# Reading a minibinder interface on a VapC ribonuclease

The target, a VapC toxin family PIN domain ribonuclease from Methylosinus: MSFYLDANLLVALFAADVHSAAADAWIDSNPRELCVGDFARIEFAAVMSRRFRVEPASEKLLREALDDFDEWTRRMTIPIDTLPRDMTLADRLVRDFDLKLSALDALHLALCKNRNDTLVTFDMRLAEAARRRGVQTIAPS

The starting design, a 64-residue minibinder: MELSDEEALERTERKIEAYEEALEKARASGSDEDKQVSIESRIRTYRRYKKQLEARLLSEEERQ

Here is the predicted structure of the unmutated complex.
């Protein structure tokens, strides 16, 4: 069973976040085959960039978090490269207005669907959309 | 050249020790709560990574 980690899960693992305790506890259960998408990495980095702009004195710690994230993903995870078929599915998903998906959430869902991954996320709207499309979800608690 | 799992574990342990000292100093000096929370977050990250590295090293021993 492969677990796809969306960006909000990654932020909880590598930065101070309200969900950090739940994310750490879930990782402590030693789940196998953790997957990180190429766009989830960009999304994580964008969160670090925003935190720097809010509190520039944190730059050293934020850059260290990026370095640690890079090393951890390389050592502990399976990279997911976005393929044209993922973009095609994401485009269809975002056009289903009832799913209420952002562009990047639609891409996360498409990556999970095309690979039969279990989506791990704290975002309840993404989790609902995933279940409607037959993607298994875990919301760490 | 990338670190071995053993070298990564040793570096991680040094990071934990350094950040635990930094947190103690930040608390003693009255540094603001946001800075302390950030240091605590780093410690949590490294403790989690330490556990994962230890599990990988144990698995390697079991295969040998």
């Amino acid at each position: 069973m492969s677990f796809y980690l969306d960006a909000n899960l990654l932020v909880a693992l590598f930065a101070a976040d309200v969900h950090s305790a739940a994310a750490d506890a879930w990782i402590d259960s030693n789940p196998r085959e953790l997957c990180v998408g190429d766009f989830a990495r960009i999304e994580f980095a964008a969160v670090m960039s925003r935190r720097f702009r809010v509190e520039p004195a944190s730059e050293k710690l934020l850059r260290e978090a990026l370095d640690d994230f890079d090393e951890w993903t390389r050592r502990m995870t399976i990279p997911i490269d976005t393929l044209p078929r993922d973009m095609t599915l994401a485009d269809r998903l975002v056009r289903d207005f009832d799913l209420k998906l952002s562009a990047l959430d639609a891409l996360h869902l498409a990556l999970c669907k095309n690979r039969n991954d279990t989506l791990v996320t704290f975002d309840m709207r993404l989790a609902e959309a995933a279940r409607r499309r037959g993607v298994q979800t875990i919301a760490p608690s | 050249m990338e670190l071995s799992d053993e070298e990564a574990l040793e570096r991680t342990e040094r990071k934990i020790e350094a950040y635990e000292e930094a947190l103690e100093k930040a608390r003693a000096s009255g540094s603001d709560e946001d800075k302390q929370v950030s240091i605590e977050s780093r410690i949590r990250t490294y403790r989690r990574y330490k556990k994962q590295l230890e599990a990988r090293l144990l698995s390697e021993e079991e295969r040998q």

The site is mostly helical. It combines the target's nonpolar Leu13, Phe14, Ile27, Leu61, Trp72 and Met76 with acidic Asp24, Asp28, Glu64, Asp68 and Glu71 and basic Arg74 and Arg75. The binder meets it mainly with its second helix, helped by its first helix and N-terminal loop.

All structures and binding outcomes here are computed, not measured. Swaps always name binder residues, and each variant is compared with the working design, the best so far.

## Variant 1

Consider Glu2His + Tyr19His + Asp34Met + Leu53Ile. On the target, Glu2 pairs with Arg74, Tyr19 touches Leu61 and hydrogen-bonds to Glu64, and Leu53 rests on Met76. Asp34 has no steady partner. Does binding rise, fall or hold?

Prediction: It holds, and the working design stays.

His2 lies against the target's Arg74 without a salt bridge, His19 keeps the Glu64 bond, Ile53 still covers Met76, and Met34 grazes Glu55. These substitutes probably preserve enough of the original contacts.

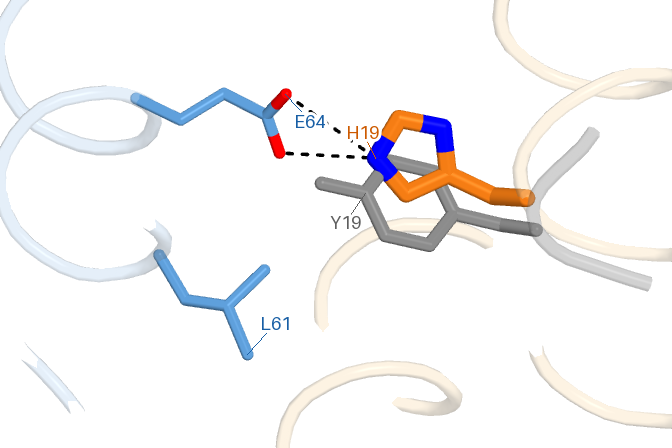
Tyr19His beside the target's Leu61 and Glu64, with the old side chain gray, the new one orange and target residues blue. In every panel, a dashed line is a polar contact in that particular model; some don't hold up in repeat predictions, and the text doesn't count them.

## Variant 2

Asp32, in a binder loop, has no lasting target contact. Arg48, on the second helix, pairs with the target's Asp24, hydrogen-bonds to Leu13's backbone and lies against Leu13 and Ile27. What affinity change is expected from Asp32Pro + Arg48Thr?

Prediction: A large decrease.

Thr48 keeps only the target's Ile27, and Pro32 finds no partner. Threonine's lack of reach and charge is the likely cause, though proline could also strain the loop.

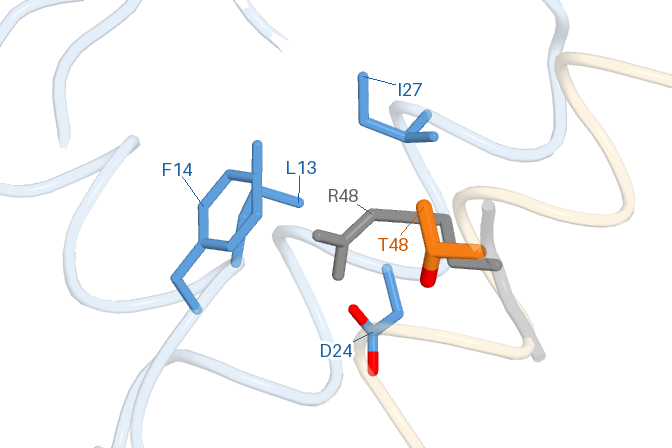
Arg48Thr near the target's Leu13, Phe14, Asp24 and Ile27.

## Variant 3

The binder's Gln52 hydrogen-bonds to the target's Trp72 and touches Ile27 and Met76, which Leu53 also covers. Can Gln52His + Leu53Ser be ordered without fear of losing binding?

Prediction: No, binding likely drops sharply.

No reliable pose emerges. Histidine may not reproduce glutamine's bonding geometry, and small, polar serine would offer the target's Met76 little cover.

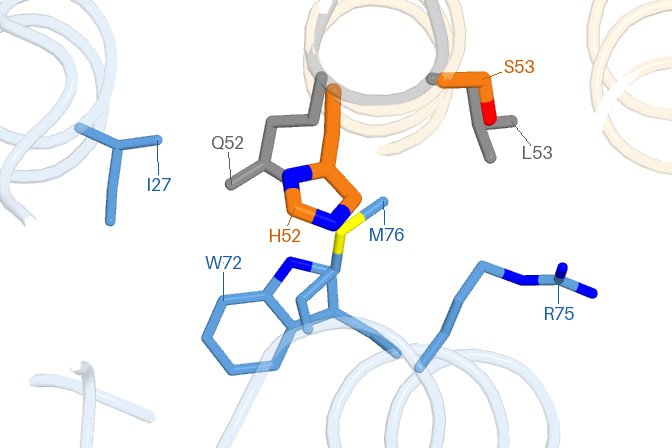
Gln52His + Leu53Ser overlaid near the target's Ile27, Trp72, Arg75 and Met76.

## Variant 4

Is there any benefit from Tyr19Val + Arg48Leu + Lys51Arg + Leu53Asp? On the target, Tyr19 contacts Leu61 and Glu64, Arg48 grips Leu13, Asp24 and Ile27, Lys51 pairs with Asp28, and Leu53 touches Met76.

Prediction: None. The combination is a major liability.

The model cannot place this binder with confidence. Leucine cannot supply Arg48's polar bonds, and aspartate brings charge to a nonpolar contact, so either could be responsible.

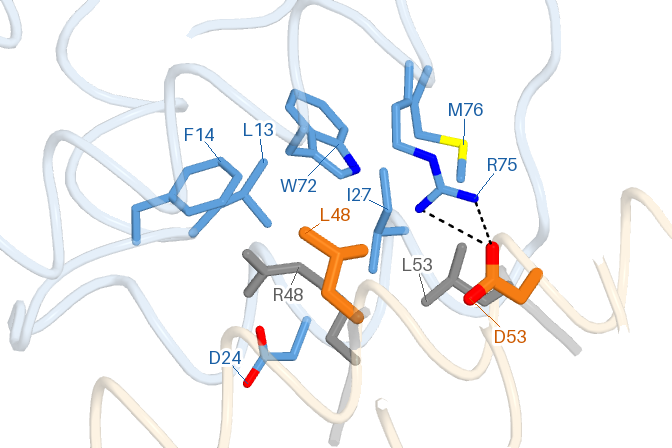
Arg48Leu and Leu53Asp with target residues including Leu13, Asp24, Ile27 and Met76.

## Variant 5

The binder's Leu3 makes a backbone hydrogen bond to the target's Arg75, while Arg44 forms a salt bridge with Asp24. Would Leu3Ile + Arg44Leu bind more tightly or more loosely than the working design?

Prediction: More loosely.

Ile3 keeps its backbone bond, but Leu44 loses steady contact, and the binder's Lys15 releases the target's Glu64. Removing a positive partner from Asp24 is the likeliest explanation.

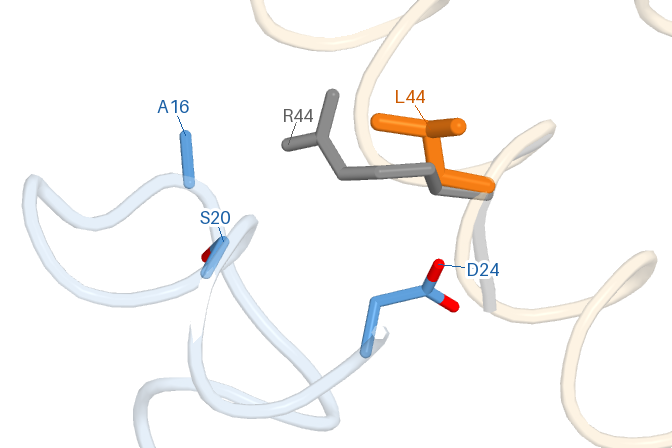
Arg44Leu near the target's Ala16, Ser20 and Asp24.

## Variant 6

Leu3 bonds through its backbone to the target's Arg75, and Arg48 links to Leu13, Asp24 and Ile27. Could you say whether Leu3Tyr + Arg48Glu is favourable?

Prediction: No, strongly unfavourable.

The complex has no dependable arrangement. Glutamate would put negative charge beside the target's Asp24, plausibly turning attraction into repulsion.

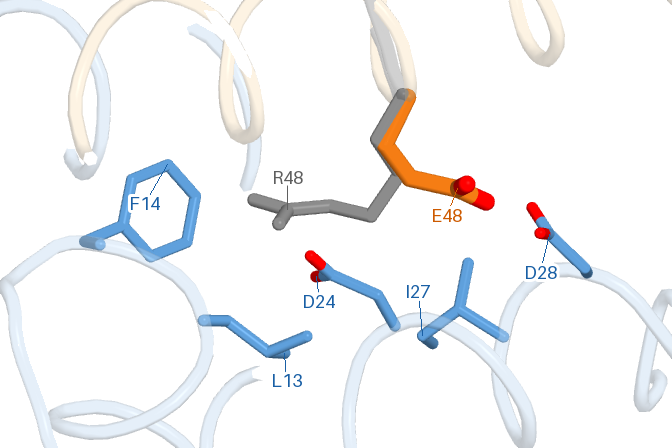
Arg48Glu overlaid near the target's Leu13, Phe14, Asp24, Ile27 and Asp28.

## Variant 7

Consider Arg44Lys + Tyr49Phe + Gln52Glu + Arg56Lys. On the target, Arg44 pairs with Asp24, and Tyr49 hydrogen-bonds to Glu71 and Arg75 while contacting Trp72 and Met76. Gln52 touches Ile27, Trp72 and Met76, and Arg56 meets Met76 and Arg75's backbone. Is binding raised, lowered or preserved?

Prediction: Greatly lowered.

Lys44 hardly reaches the target's Asp24, and Phe49, lacking a hydroxyl, forfeits both hydrogen bonds. Glu52 loses Ile27, and Lys56 loses Met76. Each substitute resembles its original, but the losses probably accumulate.

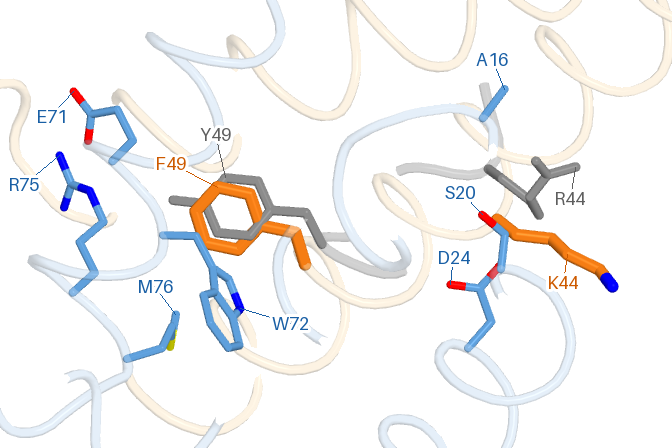
Tyr49Phe and Arg44Lys with target residues including Asp24, Glu71, Trp72 and Arg75.

## Variant 8

Tyr19 contacts the target's Leu61 and Glu64, Arg44 and Arg48 share Asp24, and Leu53 covers Met76. How should affinity change with Tyr19Phe + Arg44Tyr + Arg48Gln + Leu53Ile?

Prediction: It should fall steeply.

No trustworthy pose is found. Leu53Ile is tolerated in variant 1, so suspicion falls mainly on removing both positive partners of the target's Asp24.

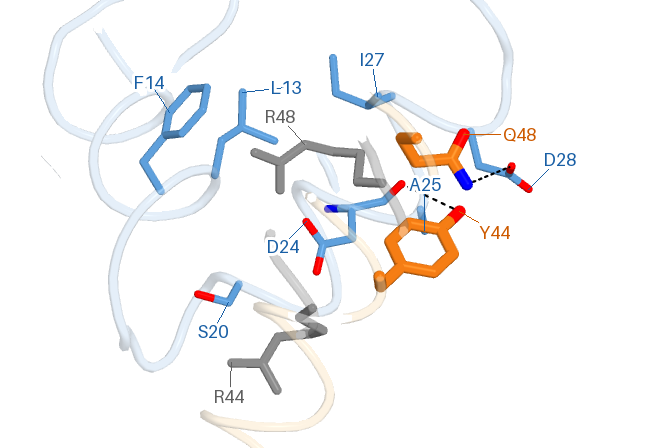
Arg44Tyr and Arg48Gln with target residues including Leu13, Ser20, Asp24 and Ile27.

## Variant 9

Is Tyr19Lys + Val37Ala + Gln52Arg + Leu53Gln safe to order? On the target, Tyr19 meets Leu61 and Glu64, Val37 brushes Ala16, Gln52 bonds to Trp72, and both Gln52 and Leu53 touch Met76.

Prediction: No, much weaker binding is likely.

The binder's placement is uncertain. Charged arginine and polar glutamine may suit the target's Met76 patch poorly, though neither is tested alone.

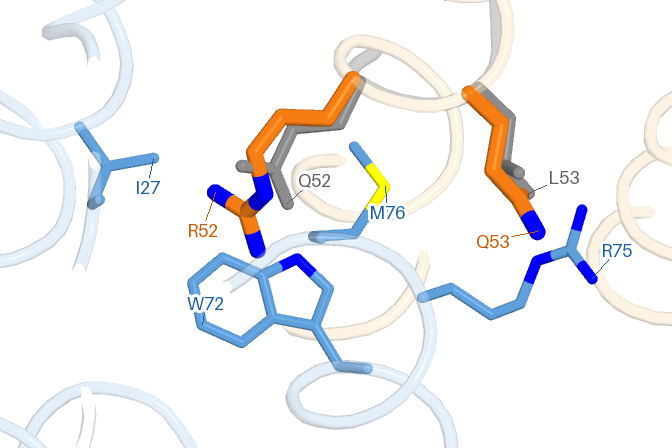
Gln52Arg and Leu53Gln near the target's Ile27, Trp72, Arg75 and Met76.

## Variant 10

The binder's Arg42 pairs with the target's Glu64 and Asp68, touches Leu61 and Ala65, and bonds to Phe14's backbone. Thr45 rests on Phe14 and bonds to Leu13's backbone. Does Arg42Met + Thr45Val offer any benefit?

Prediction: Yes, binding improves, and this becomes the working design.

Met42 simply lies against the target's Glu64, and Val45 against Phe14, while Arg48 gains closer contact with Asp24. With several polar bonds gone, the contacts alone do not explain the gain. Perhaps nonpolar side chains cost less to bury here, since they shed water more easily.

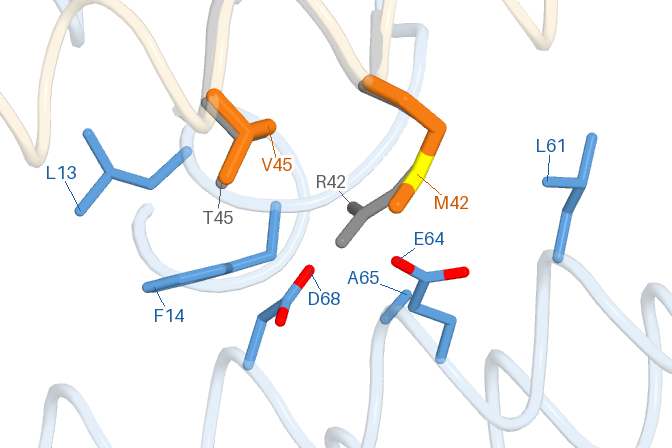
Arg42Met + Thr45Val near the target's Leu13, Phe14, Leu61, Glu64, Ala65 and Asp68.

## Variant 11

The binder's Asp34 now sits near the target's like-charged Glu55, while Ser59 has no steady partner. Would Asp34Gly + Ser59Glu tighten or loosen binding?

Prediction: Neither. It binds about as well, and the swaps are set aside.

Gly34 removes the like-charge encounter, and Glu59 pairs with the target's Arg32. Both lie at the interface's edge, where water probably weakens charge effects.

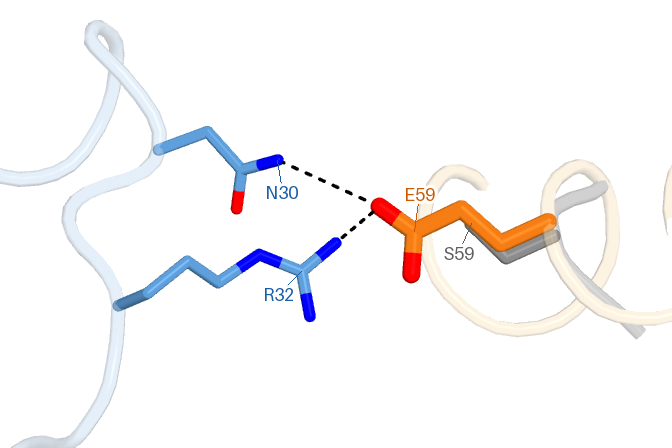
Ser59Glu beside the target's Asn30 and Arg32.

## Variant 12

Ser4 skims the target's Arg75, Tyr19 contacts Leu61 and Glu64, Lys35 has no stable contact, and Ser41 touches Ala16 and bonds to its backbone. Is Ser4Thr + Tyr19Lys + Lys35Tyr + Ser41Thr a favourable change?

Prediction: Yes, favourable. All four swaps enter the working design.

Lys19 forms a salt bridge with the target's Glu64, Tyr35 covers Leu61, Thr41 shifts to Ala15, and Thr4 still skims Arg75. The binder's Lys15 moves from Glu64 to Asp68. Two residues now divide the old tyrosine's polar and nonpolar jobs, which may help, although no single swap can take the credit.

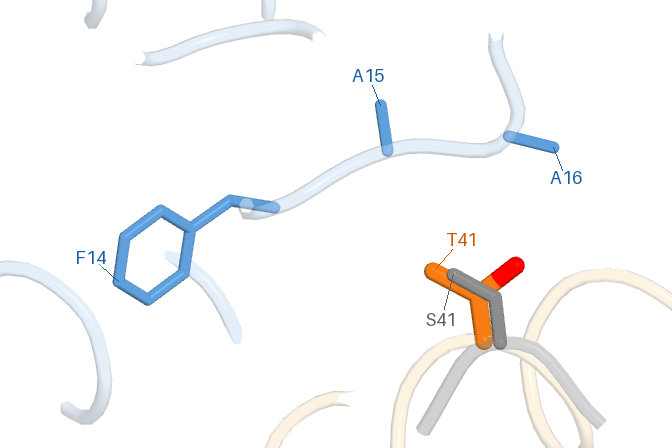
Ser41Thr beside the target's Phe14, Ala15 and Ala16.

## Variant 13

Consider Leu3Gln + Arg48Glu + Lys51Arg + Arg56Tyr. Leu3 and Arg56 hydrogen-bond to the target's Arg75, Arg48 pairs with Asp24, and Lys51 with Asp28. Does binding strengthen, weaken or persist?

Prediction: It weakens severely.

The binder docks differently, with Gln3 at the target's Ala16, Arg51 at Leu61, Tyr56 at Arg53, and Glu48 near like-charged Glu64 and Asp68. Reversing the charge at position 48 may help dislodge the original pose.

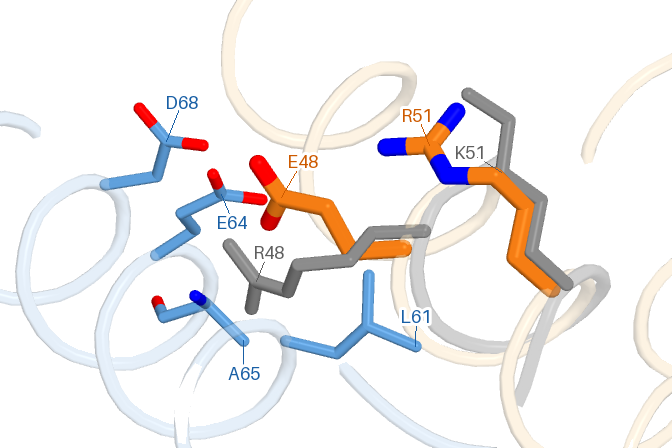
Arg48Glu and Lys51Arg, with the designs superimposed, near the target's Leu61, Glu64, Ala65 and Asp68.

## Variant 14

Neither the binder's Glu24 nor its Asp34 holds a steady target contact in the current model. What affinity change follows from Glu24Ala + Asp34Gly?

Prediction: None to speak of, so the working design stands.

Ala24 stays clear of the target, and Gly34 only grazes its Pro56. These positions apparently contribute little.

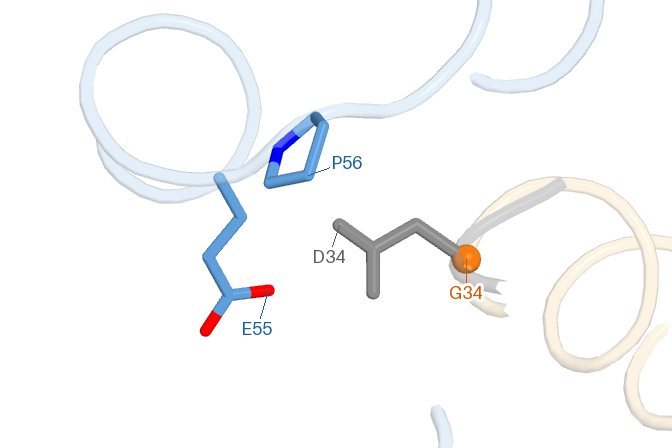
Asp34Gly near the target's Glu55 and Pro56.

## Variant 15

Thr4 brushes the target's Arg75, Arg48 holds Leu13, Asp24 and Ile27, and Gln52 meets Ile27, Trp72 and Met76. Ser59 has no regular partner. Can Thr4Glu + Arg48Glu + Gln52Tyr + Ser59Trp be ordered without risking binding?

Prediction: No, a heavy loss is likely.

The pose changes. Glu48 again lands near the target's Glu64 and Asp68, Tyr52 moves to Arg51, Phe52 and Ser58, and Glu4 and Trp59 find no steady partners. The recurring charge reversal is the leading suspect, though bulky tyrosine may contribute.

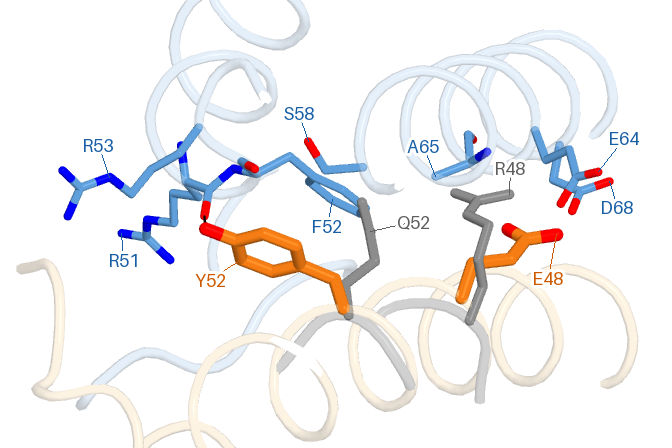
Arg48Glu and Gln52Tyr, with the designs superimposed, near target residues including Arg51, Phe52, Glu64 and Asp68.

## Variant 16

Leu3 bonds through its backbone to the target's Arg75, which Thr4 lightly touches. Is anything gained from Leu3Tyr + Thr4Asp?

Prediction: No benefit and no harm, so neither swap is kept.

Both new residues make backbone bonds to the target's Arg75, and Tyr3 also lies against it. However, the binder's Glu2 loses its salt bridge to Arg74, and Tyr49 its packing against Arg75, so gains and losses may cancel. Tolerance of Tyr3 points to Arg48Glu as the problem in variant 6.

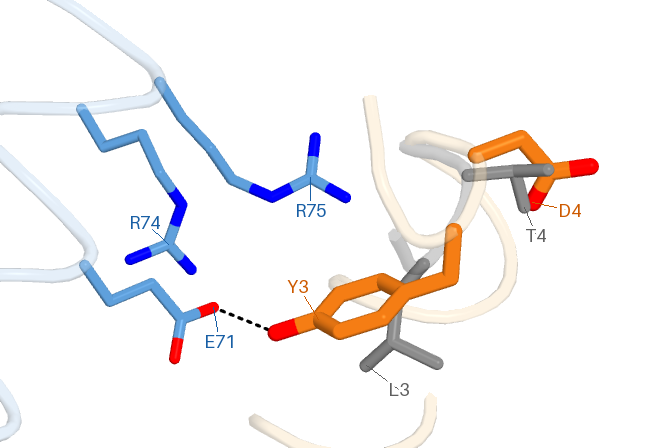
Leu3Tyr + Thr4Asp near the target's Glu71, Arg74 and Arg75.

## What the target wants

The best design is variant 12, carrying Ser4Thr + Tyr19Lys + Lys35Tyr + Ser41Thr + Arg42Met + Thr45Val. Its interface is confidently modelled, and it is predicted to bind better than the start.

Its sequence: MELTDEEALERTERKIEAKEEALEKARASGSDEDYQVSIETMIRVYRRYKKQLEARLLSEEERQ

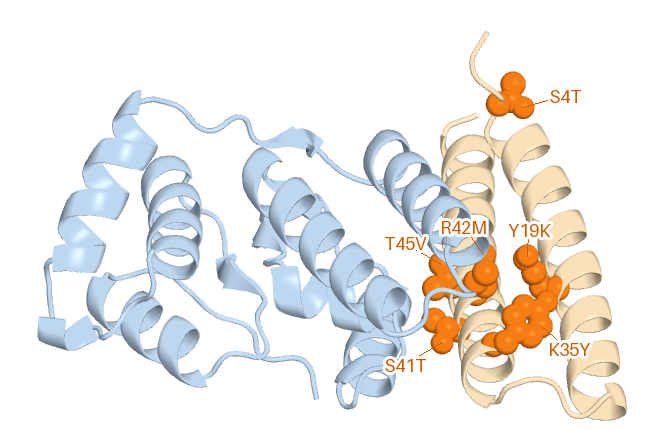
The final complex, with the target pale blue, the binder pale orange and side chains that differ from the start as orange spheres.

The predictions favor arginines at binder positions 44 and 48, where they can pair with the target's Asp24 and bond to nearby backbone. Every variant replacing Arg48 fares far worse, though always alongside other swaps. Around the target's Trp72, Arg75 and Met76, they favor keeping Tyr49 with its hydroxyl, Gln52, Arg56 and a nonpolar residue at 53.

Nonpolar Met42 and Val45 are favored as a pair, against the target's Glu64 and Phe14. The best model also has Tyr35 covering Leu61, and lysines at 15, 19 and 51 facing Asp68, Glu64 and Asp28. Binder positions 3, 24, 34 and 59 appear more forgiving.

The predictions argue against negative charge at 48, removing the positive partners of the target's Asp24, polar residues at 53, and making several seemingly mild swaps together in the core of the interface.